# Recognition of acyl carrier protein by a helical minibinder

Target, acyl carrier protein: MSPVQSAVTAVLTQKFEVSPEYIRPEATLESLDLDSLALAELALALQEELGVPVAEEEAARHSTVGELVATLNAKRA

Starting binder, 84 residues: PEELRRLYLEVAEKAGVDRAVAERRFDDAVRAIGEGPAARHALDILQRFLRAKLEQGADPARTLEAFSGIVSDFVERERRRRAQ

Backbone model:
């Protein structure tokens, strides 16, 4: 599990109390019951953890967990 | 809310929004958010959001649209939650 994947999973489980069983690559952020306030908070938390900017489009309602992880991995490469 | 107001007005100025209009929109948004623990959390996140966007040099118009959307979603969710 990559450091980015681990960070995304940890923030979702610990800060947003998402059950780990729902955190799958194909799951949309909307399916995790995250509204726009929660998505803004998620982006802020990931930016702090990973030291890279996270745009709204990159942590959008329709984005999947897999897409988010891939995008953040690309920013750190 | 003094820091949040300052950040909001700075973004609005960069977007070319008239100051009086921006002040009214901000006051309306804070009033709609209300008070209490959920409201204080929302205001904290919005403050951090605006600060990050200013530091990133993000498009101010898009930033204001996002701000308004977050406020609208929060207000609607709180209204539904209390109706249950």
């Amino acid at each position: 599990m990559s450091p980015v994947q681990s960070a995304v999973t940890a923030v979702l489980t610990q800060k947003f109390e998402v059950s780990p069983e729902y955190i799958r690559p194909e799951a949309t952020l909307e399916s995790l019951d995250l509204d726009s306030l929660a998505l803004a908070e998620l982006a802020l938390a990931l930016q702090e953890e990973l030291g890279v900017p996270v745009a709204e489009e990159e942590a959008a309602r329709h984005s999947t967990v897999g897409e988010l992880v891939a995008t953040l991995n690309a920013k750190r490469a | 809310p003094e820091e949040l107001r300052r950040l909001y007005l700075e973004v609005a100025e960069k977007a070319g929004v008239d100051r009086a209009v921006a002040e009214r929109r901000f006051d309306d948004a804070v009033r709609a958010i209300g008070e209490g623990p959920a409201a204080r959390h929302a205001l904290d996140i919005l403050q951090r959001f605006l600060r990050a966007k200013l530091e990133q040099g993000a498009d101010p118009a898009r930033t204001l649209e996002a701000f308004s959307g977050i406020v609208s979603d929060f207000v609607e969710r709180e209204r539904r939650r209390r109706a249950q």

The site lay along a target helix that presents Ser36, Leu37, Ala40 and Leu44, a largely nonpolar strip bordered by the acidic residues Asp35, Glu41, Glu48 and Glu56. The starting binder faced it with helices 3 and 4. All structures and binding outcomes described here came from calculation, and none was measured.

Each step introduced one or more mutations into the parent, the best design up to that point. Residues of acyl carrier protein are marked as the target's, and all others belong to the binder.

## The nonpolar strip and its border

In step 1, Phe49 to Pro was predicted to bind worse. The phenylalanine, on helix 3, had rested against target Glu56, and the variant could not be placed reliably on the target. Proline removes the ring and lacks the amide hydrogen needed within a helix, so lost packing and a distorted backbone were both plausible causes. The starting design remained the parent.

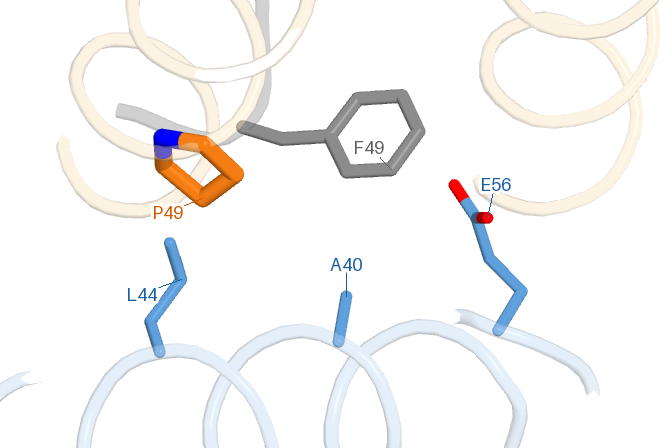
Phe49 to Pro, overlaid on the parent's pose near target Ala40, Leu44 and Glu56, with the old side chain gray, the new one orange and target residues blue. Here and below, any dashes link polar atoms that lie close in one sampled model; the text counts only contacts that most of the models share.

Step 2, Ile70 to Met on helix 4, was favored by the calculation. Isoleucine had touched target Ser36 and Leu37, and methionine kept those contacts while extending to target Ala40. Its longer, unbranched chain probably followed the strip more closely. Nearby, Leu46 took over from Ala42 against target Leu37. Gln56 lost a hydrogen bond to target Gln47 and Asp73 a salt bridge to target Arg61, yet this variant became the parent.

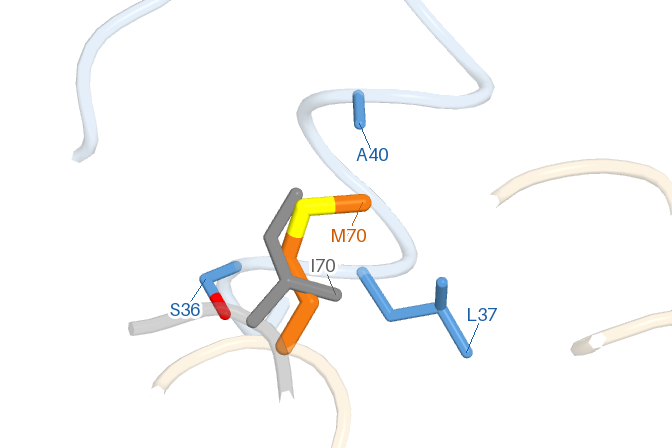
Ile70 to Met, with target Ser36, Leu37 and Ala40.

With Arg77 to Leu in step 3, the modelled interface deteriorated sharply. Arg77, farther along helix 4, had formed a salt bridge with target Asp35, whereas leucine merely lay against it. A hydrocarbon offers a carboxylate neither opposite charge nor a hydrogen bond, which likely explained the loss. The return of the bond between Gln56 and target Gln47 did not compensate.

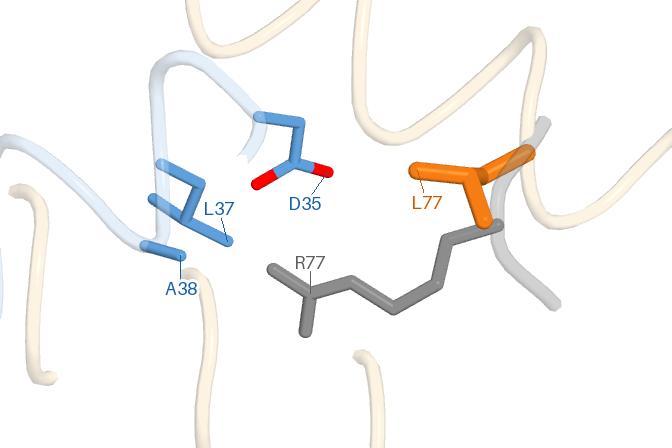
Arg77 to Leu, with target Asp35, Leu37 and Ala38.

Step 4 combined Lys53 to Gln with Met70 to Phe and came out far behind in the prediction. Lys53, on helix 3, had only grazed target Glu56 and Glu57, and glutamine made no lasting contact. Phenylalanine touched the same target residues as methionine, so the contacts explained little. A rigid ring may have fitted poorly, or the positive charge may have been missed.

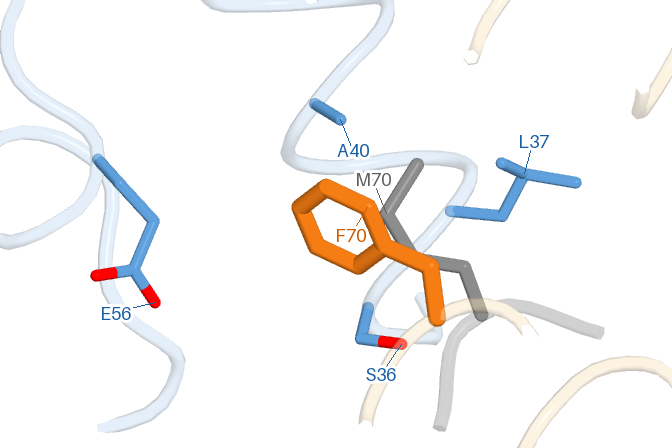
Met70 to Phe, with target Ser36, Leu37, Ala40 and Glu56.

Step 5 combined Phe49 to Trp with Gly69 to Arg and came out ahead in the prediction. The aromatic contact moved from target Glu56 to target Ala40, which Met70 ceased to touch, and Ile45 gained contact with target Leu44. Arg69 made a hydrogen bond to target Ser36 involving the backbone, where glycine had hardly reached. The indole may have covered the strip better, and replacing glycine may have steadied helix 4, but these effects were not separated. Both mutations were carried forward.

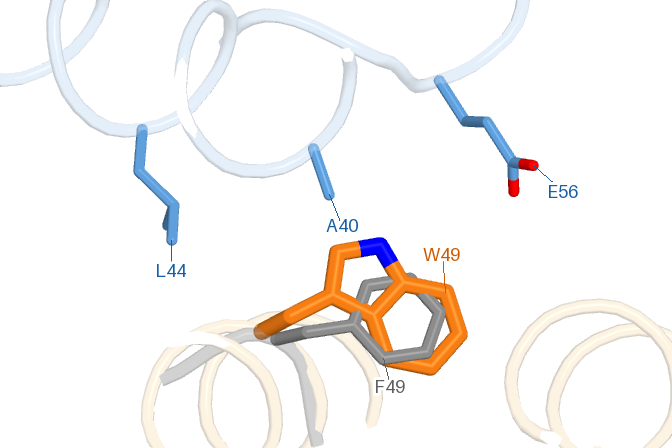
Phe49 to Trp, with target Ala40, Leu44 and Glu56.

## Around target Asp35, Leu37 and Glu41

Arg77 to Met, in step 6, was strongly disfavored by the calculation. The salt bridge to target Asp35 gave way to simple packing, and Ile45 lost touch with target Leu44. Methionine is long and flexible like arginine but uncharged, which suggested that reach alone was insufficient here.

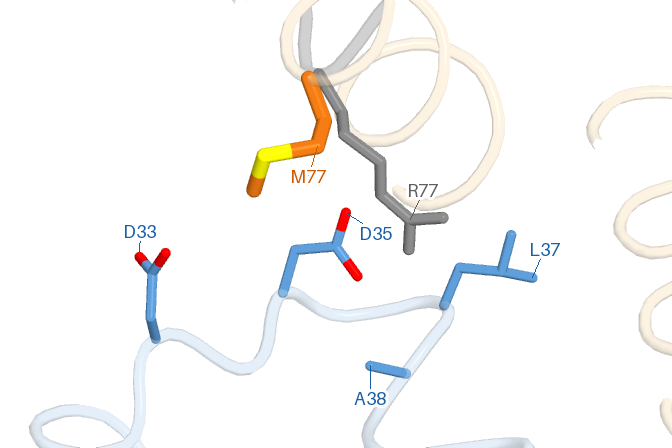
Arg77 to Met, with target Asp33, Asp35, Leu37 and Ala38.

Step 7 introduced Ala20 to Asp, Ala39 to Pro, His41 to Glu and Ile45 to Thr, and was predicted to bind far worse. No dependable binding geometry emerged. Neither alanine had been in steady contact with the target, but on helix 3 His41 had hydrogen-bonded to target Glu41, and Ile45 had lain across target Leu37, Glu41 and Leu44. An acid facing an acid, a smaller polar residue over the strip and a proline in the helix could each have contributed.

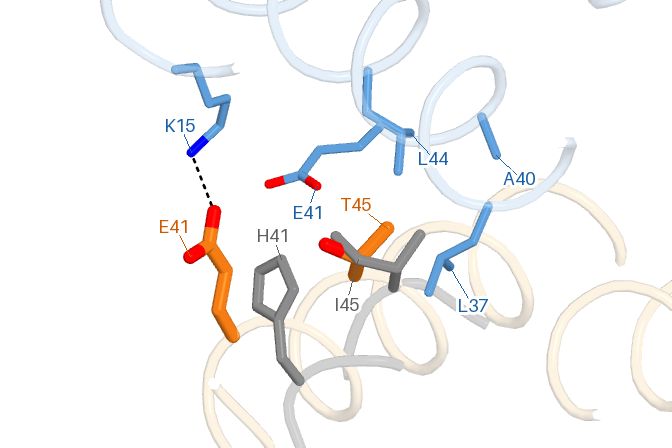
Ile45 to Thr and His41 to Glu, with target Leu37, Ala40, Glu41 and Leu44.

In step 8, Arg77 to His came out behind in the prediction. Histidine scarcely reached target Asp35, probably being too short and too seldom protonated to replace the salt bridge. Ile45 and Arg48 also drew away from target Leu44, and Asp73 lost its hydrogen bond to the backbone of target Ser36.

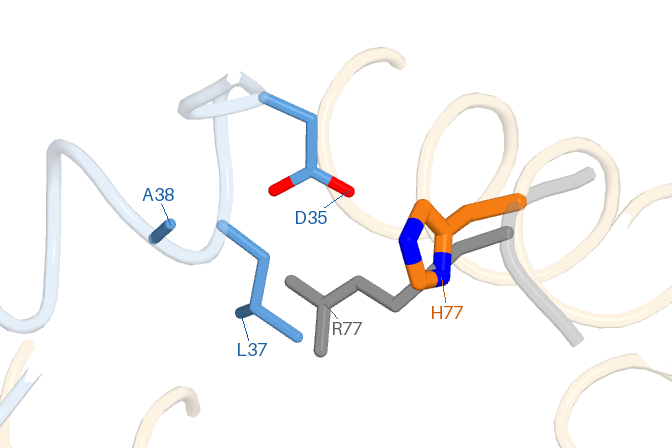
Arg77 to His, with target Asp35, Leu37 and Ala38.

When step 9 paired His41 to Asn with Phe74 to Val, the modelled interface deteriorated greatly. Asparagine kept neither the hydrogen bond nor the packing that histidine had made with target Glu41. On helix 4, valine still touched target Leu37, though it presumably covered less of it than the ring had. Either truncation could have been responsible.

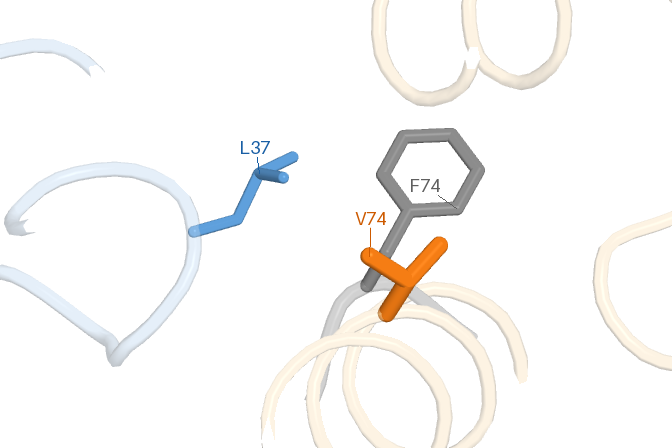
Phe74 to Val, with target Leu37.

Step 10 comprised Arg48 to Lys, Arg69 to His, Asp73 to Asn and Arg77 to Glu, a set heavily disfavored by the calculation. In the parent, Arg48 had paired with target Glu48, Arg69 and Asp73 had hydrogen-bonded to target Ser36, and Arg77 had paired with target Asp35. The variant's position on the target was uncertain. Charge reversal at position 77 was a reasonable suspect, although much of the polar network had changed at once.

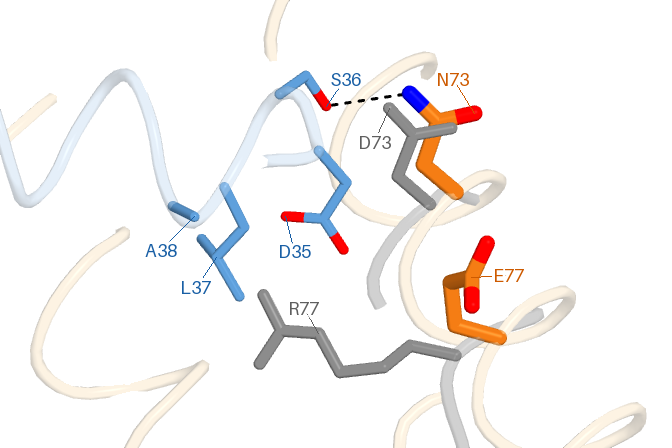
Asp73 to Asn and Arg77 to Glu, with target Asp35, Ser36, Leu37 and Ala38.

## From helix 1 to the face of helix 3

Glu13 to Arg, in step 11, left predicted binding about the same. Neither side chain engaged the target from this position on helix 1, and a more positive overall charge seemed to offer little by itself. The mutation was not kept at this step.

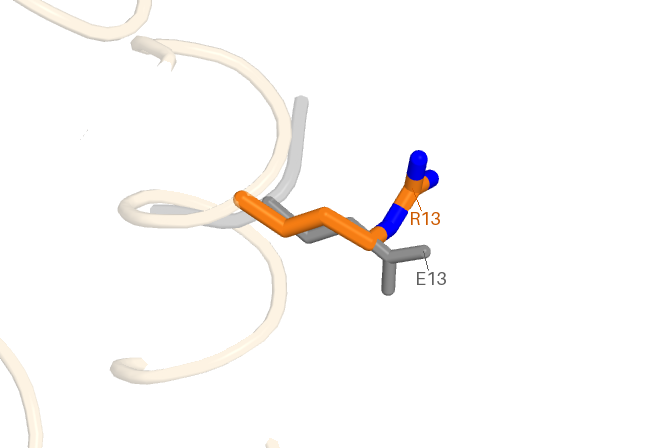
Glu13 to Arg, with no target residue near enough to be drawn.

In step 12, the pair Ile45 to Phe and Arg77 to Asn was predicted to bind much worse. The ring retained the contacts of isoleucine and added target Ala40, but Trp49 lost that same residue, perhaps through crowding. Asparagine offered target Asp35 a neutral hydrogen bond in place of the salt bridge. The missing charge was a likely cause, and the separate effect of the ring remained unknown.

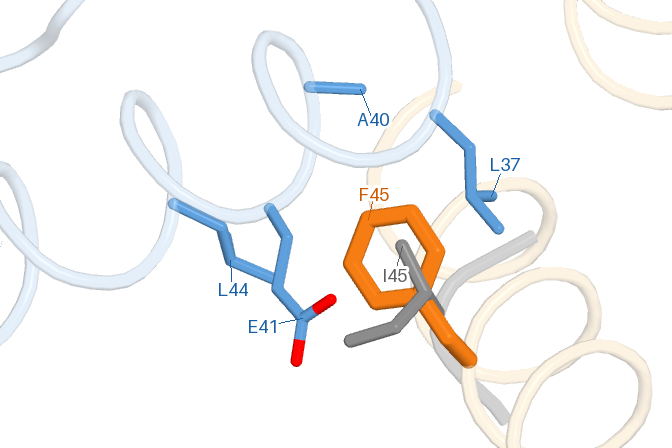
Ile45 to Phe, with target Leu37, Ala40, Glu41 and Leu44.

Ala42 to Phe, Arg48 to Met, Trp49 to Val and Arg77 to Tyr together put step 13 far behind in the prediction. The complex could not be modelled with confidence. The mutations removed the cationic partners of target Glu48 and Asp35, shrank the side chain over target Ala40, and added bulk where alanine had just brushed target Leu37. Their individual costs could not be distinguished.

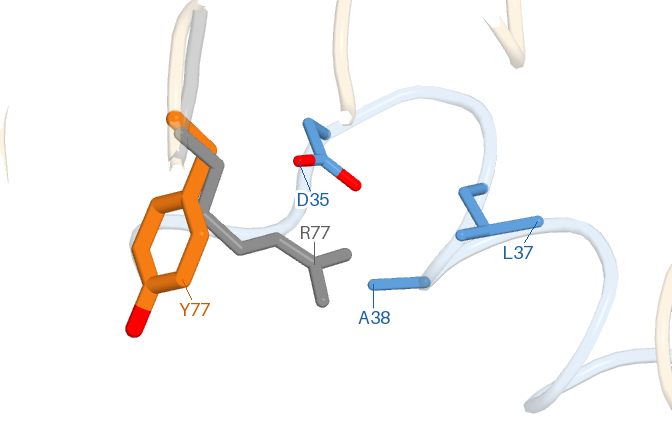
Arg77 to Tyr, overlaid on the parent's pose, with target Asp35, Leu37 and Ala38.

Step 14 made Ala42 to Gly, Ile45 to Leu, Leu46 to Arg and Arg48 to Glu, and the calculation strongly disfavored it. Again no reliable placement was found. Judging from the parent, Arg46 would bring a charge against nonpolar target Leu37, and the binder's new Glu48 would face the target's own Glu48. Glycine might also have loosened helix 3. The design from step 5 remained the parent.

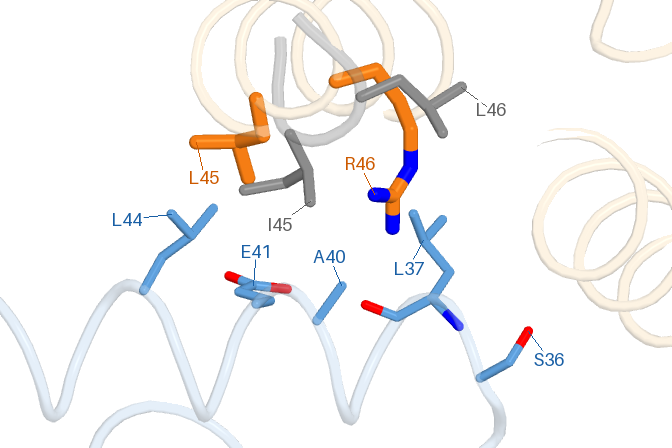
Ile45 to Leu and Leu46 to Arg, overlaid on the parent's pose, with target Leu37, Ala40, Glu41 and Leu44.

## The acidic rim

Step 15 brought together Glu13 to Arg, Lys53 to Gln, Thr63 to Val and Ala66 to Ser, and the modelled interface improved greatly. Ala66, on helix 4, had been at the limit of contact with target Glu56, and serine now hydrogen-bonded to it, a natural role for a small hydroxyl beside an acidic residue. Arg13, Gln53 and Val63 made no persistent target contact. Met70 regained target Ala40, while Arg48 lost its salt bridge to target Glu48. Serine offered the most direct explanation, but this step alone could not assign the credit. All four mutations entered the parent.

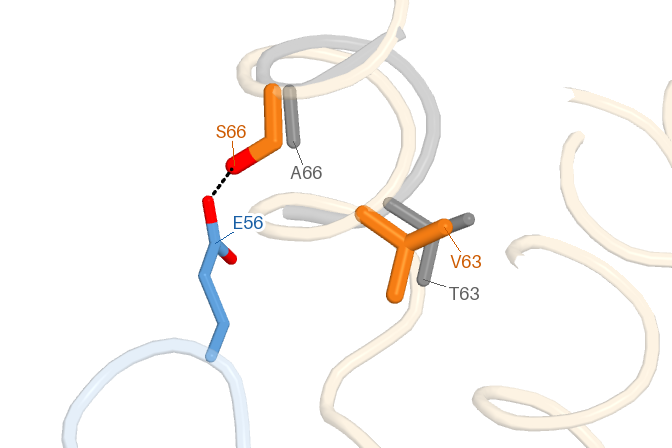
Ala66 to Ser and Thr63 to Val, with target Glu56.

His41 to Lys, in step 16, came out roughly level in the prediction. A salt bridge to target Glu41 replaced the hydrogen bond and packing of histidine, and Ile45 lost contact with target Leu44. The gain and losses may have cancelled, leaving two comparable ways to meet this carboxylate. The parent kept histidine.

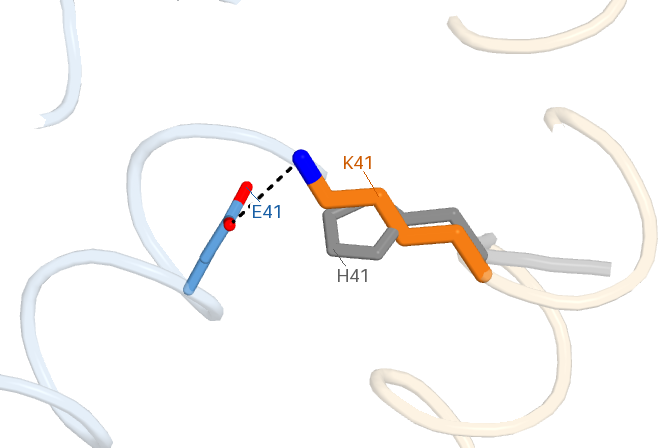
His41 to Lys, with target Glu41.

In step 17, Arg77 to Asp was predicted to bind far worse. The salt bridge disappeared, and both Asp77 and Asp73 now lay close to the like charge of target Asp35. This suggested a double role for arginine: pairing with the target's acid and offsetting the binder's own acid one helical turn away.

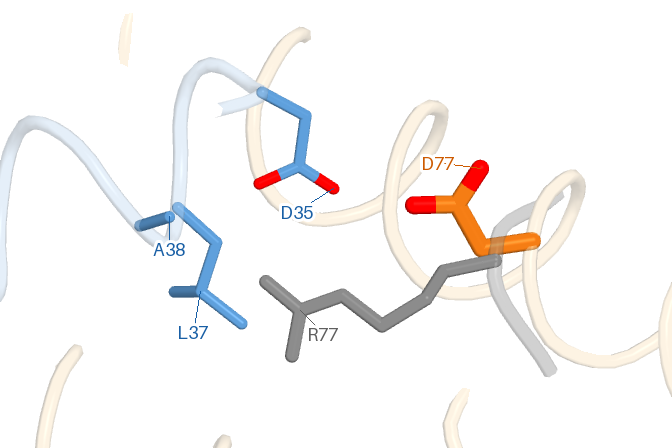
Arg77 to Asp, with target Asp35, Leu37 and Ala38.

Step 18, the reversion Ser66 to Ala, was disfavored by the calculation. Alanine and Trp49 both settled against target Glu56, but the hydrogen bond was gone. This single mutation isolated the hydroxyl and supported a share for it in the gain at step 15, without showing that it accounted for the whole. Serine was retained.

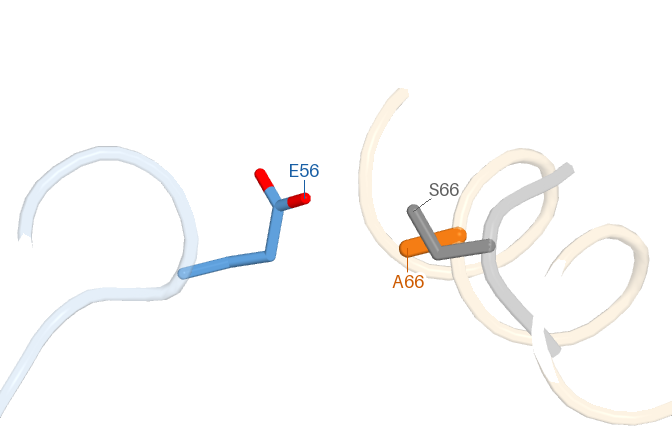
Ser66 to Ala, with target Glu56.

With Trp49 to Tyr, Arg62 to Lys, Arg69 to Tyr and Arg77 to Val, step 19 fell far behind in the prediction. Tyr49 exchanged packing on target Ala40 for packing and a hydrogen bond at target Glu56. Lys62 formed a new salt bridge with target Glu57, and Tyr69 preserved the backbone hydrogen bond to target Ser36. Valine, however, hardly met target Asp35, which was left near Asp73, and Ile45 lost target Leu44. The new polar contacts apparently could not make up for these changes.

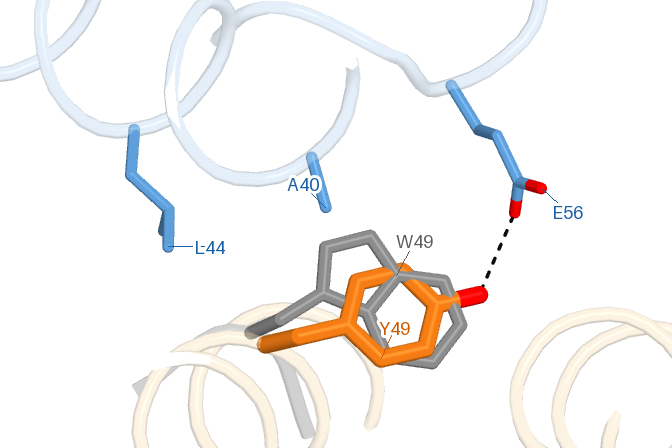
Trp49 to Tyr, with target Ala40, Leu44 and Glu56.

## The assembled interface

The best design was that of step 15, which had a confidently modelled interface and was predicted to bind far better than the start. It carried Glu13 to Arg, Phe49 to Trp, Lys53 to Gln, Thr63 to Val, Ala66 to Ser, Gly69 to Arg and Ile70 to Met.

Final binder: PEELRRLYLEVARKAGVDRAVAERRFDDAVRAIGEGPAARHALDILQRWLRAQLEQGADPARVLESFSRMVSDFVERERRRRAQ

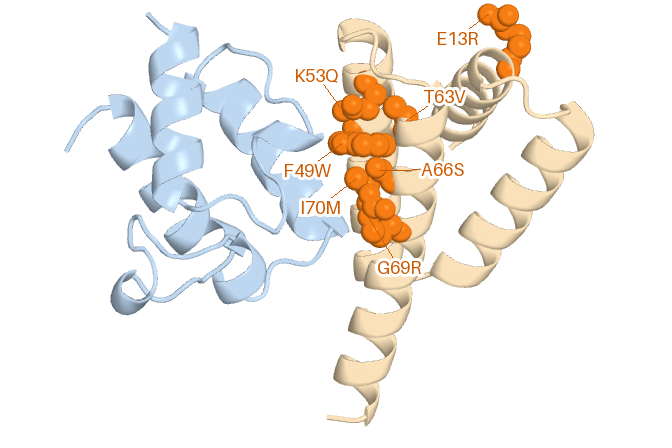
The whole final complex, with the target pale blue, the binder pale orange and the side chains that differ from the start as orange spheres.

The predictions favored a nonpolar cover for target Leu37, Ala40 and Leu44, supplied by Ile45, Leu46, Trp49, Met70 and Phe74. Flexible methionine was preferred to isoleucine at position 70, while tryptophan at 49 was tested as an improvement only together with Arg69.

Around that cover, they favored well-placed polar partners: arginine at 77 for target Asp35, a serine hydroxyl at 66 for target Glu56, and histidine or lysine at 41 for target Glu41. Arg69 and Asp73 provided hydrogen bonds to target Ser36. The clearest thing to avoid was replacing Arg77, since every variant that did so came out behind. The calculations also argued against proline at 49 and, less directly because the mutations came in groups, against new acids facing the acidic rim or polar side chains over the nonpolar strip.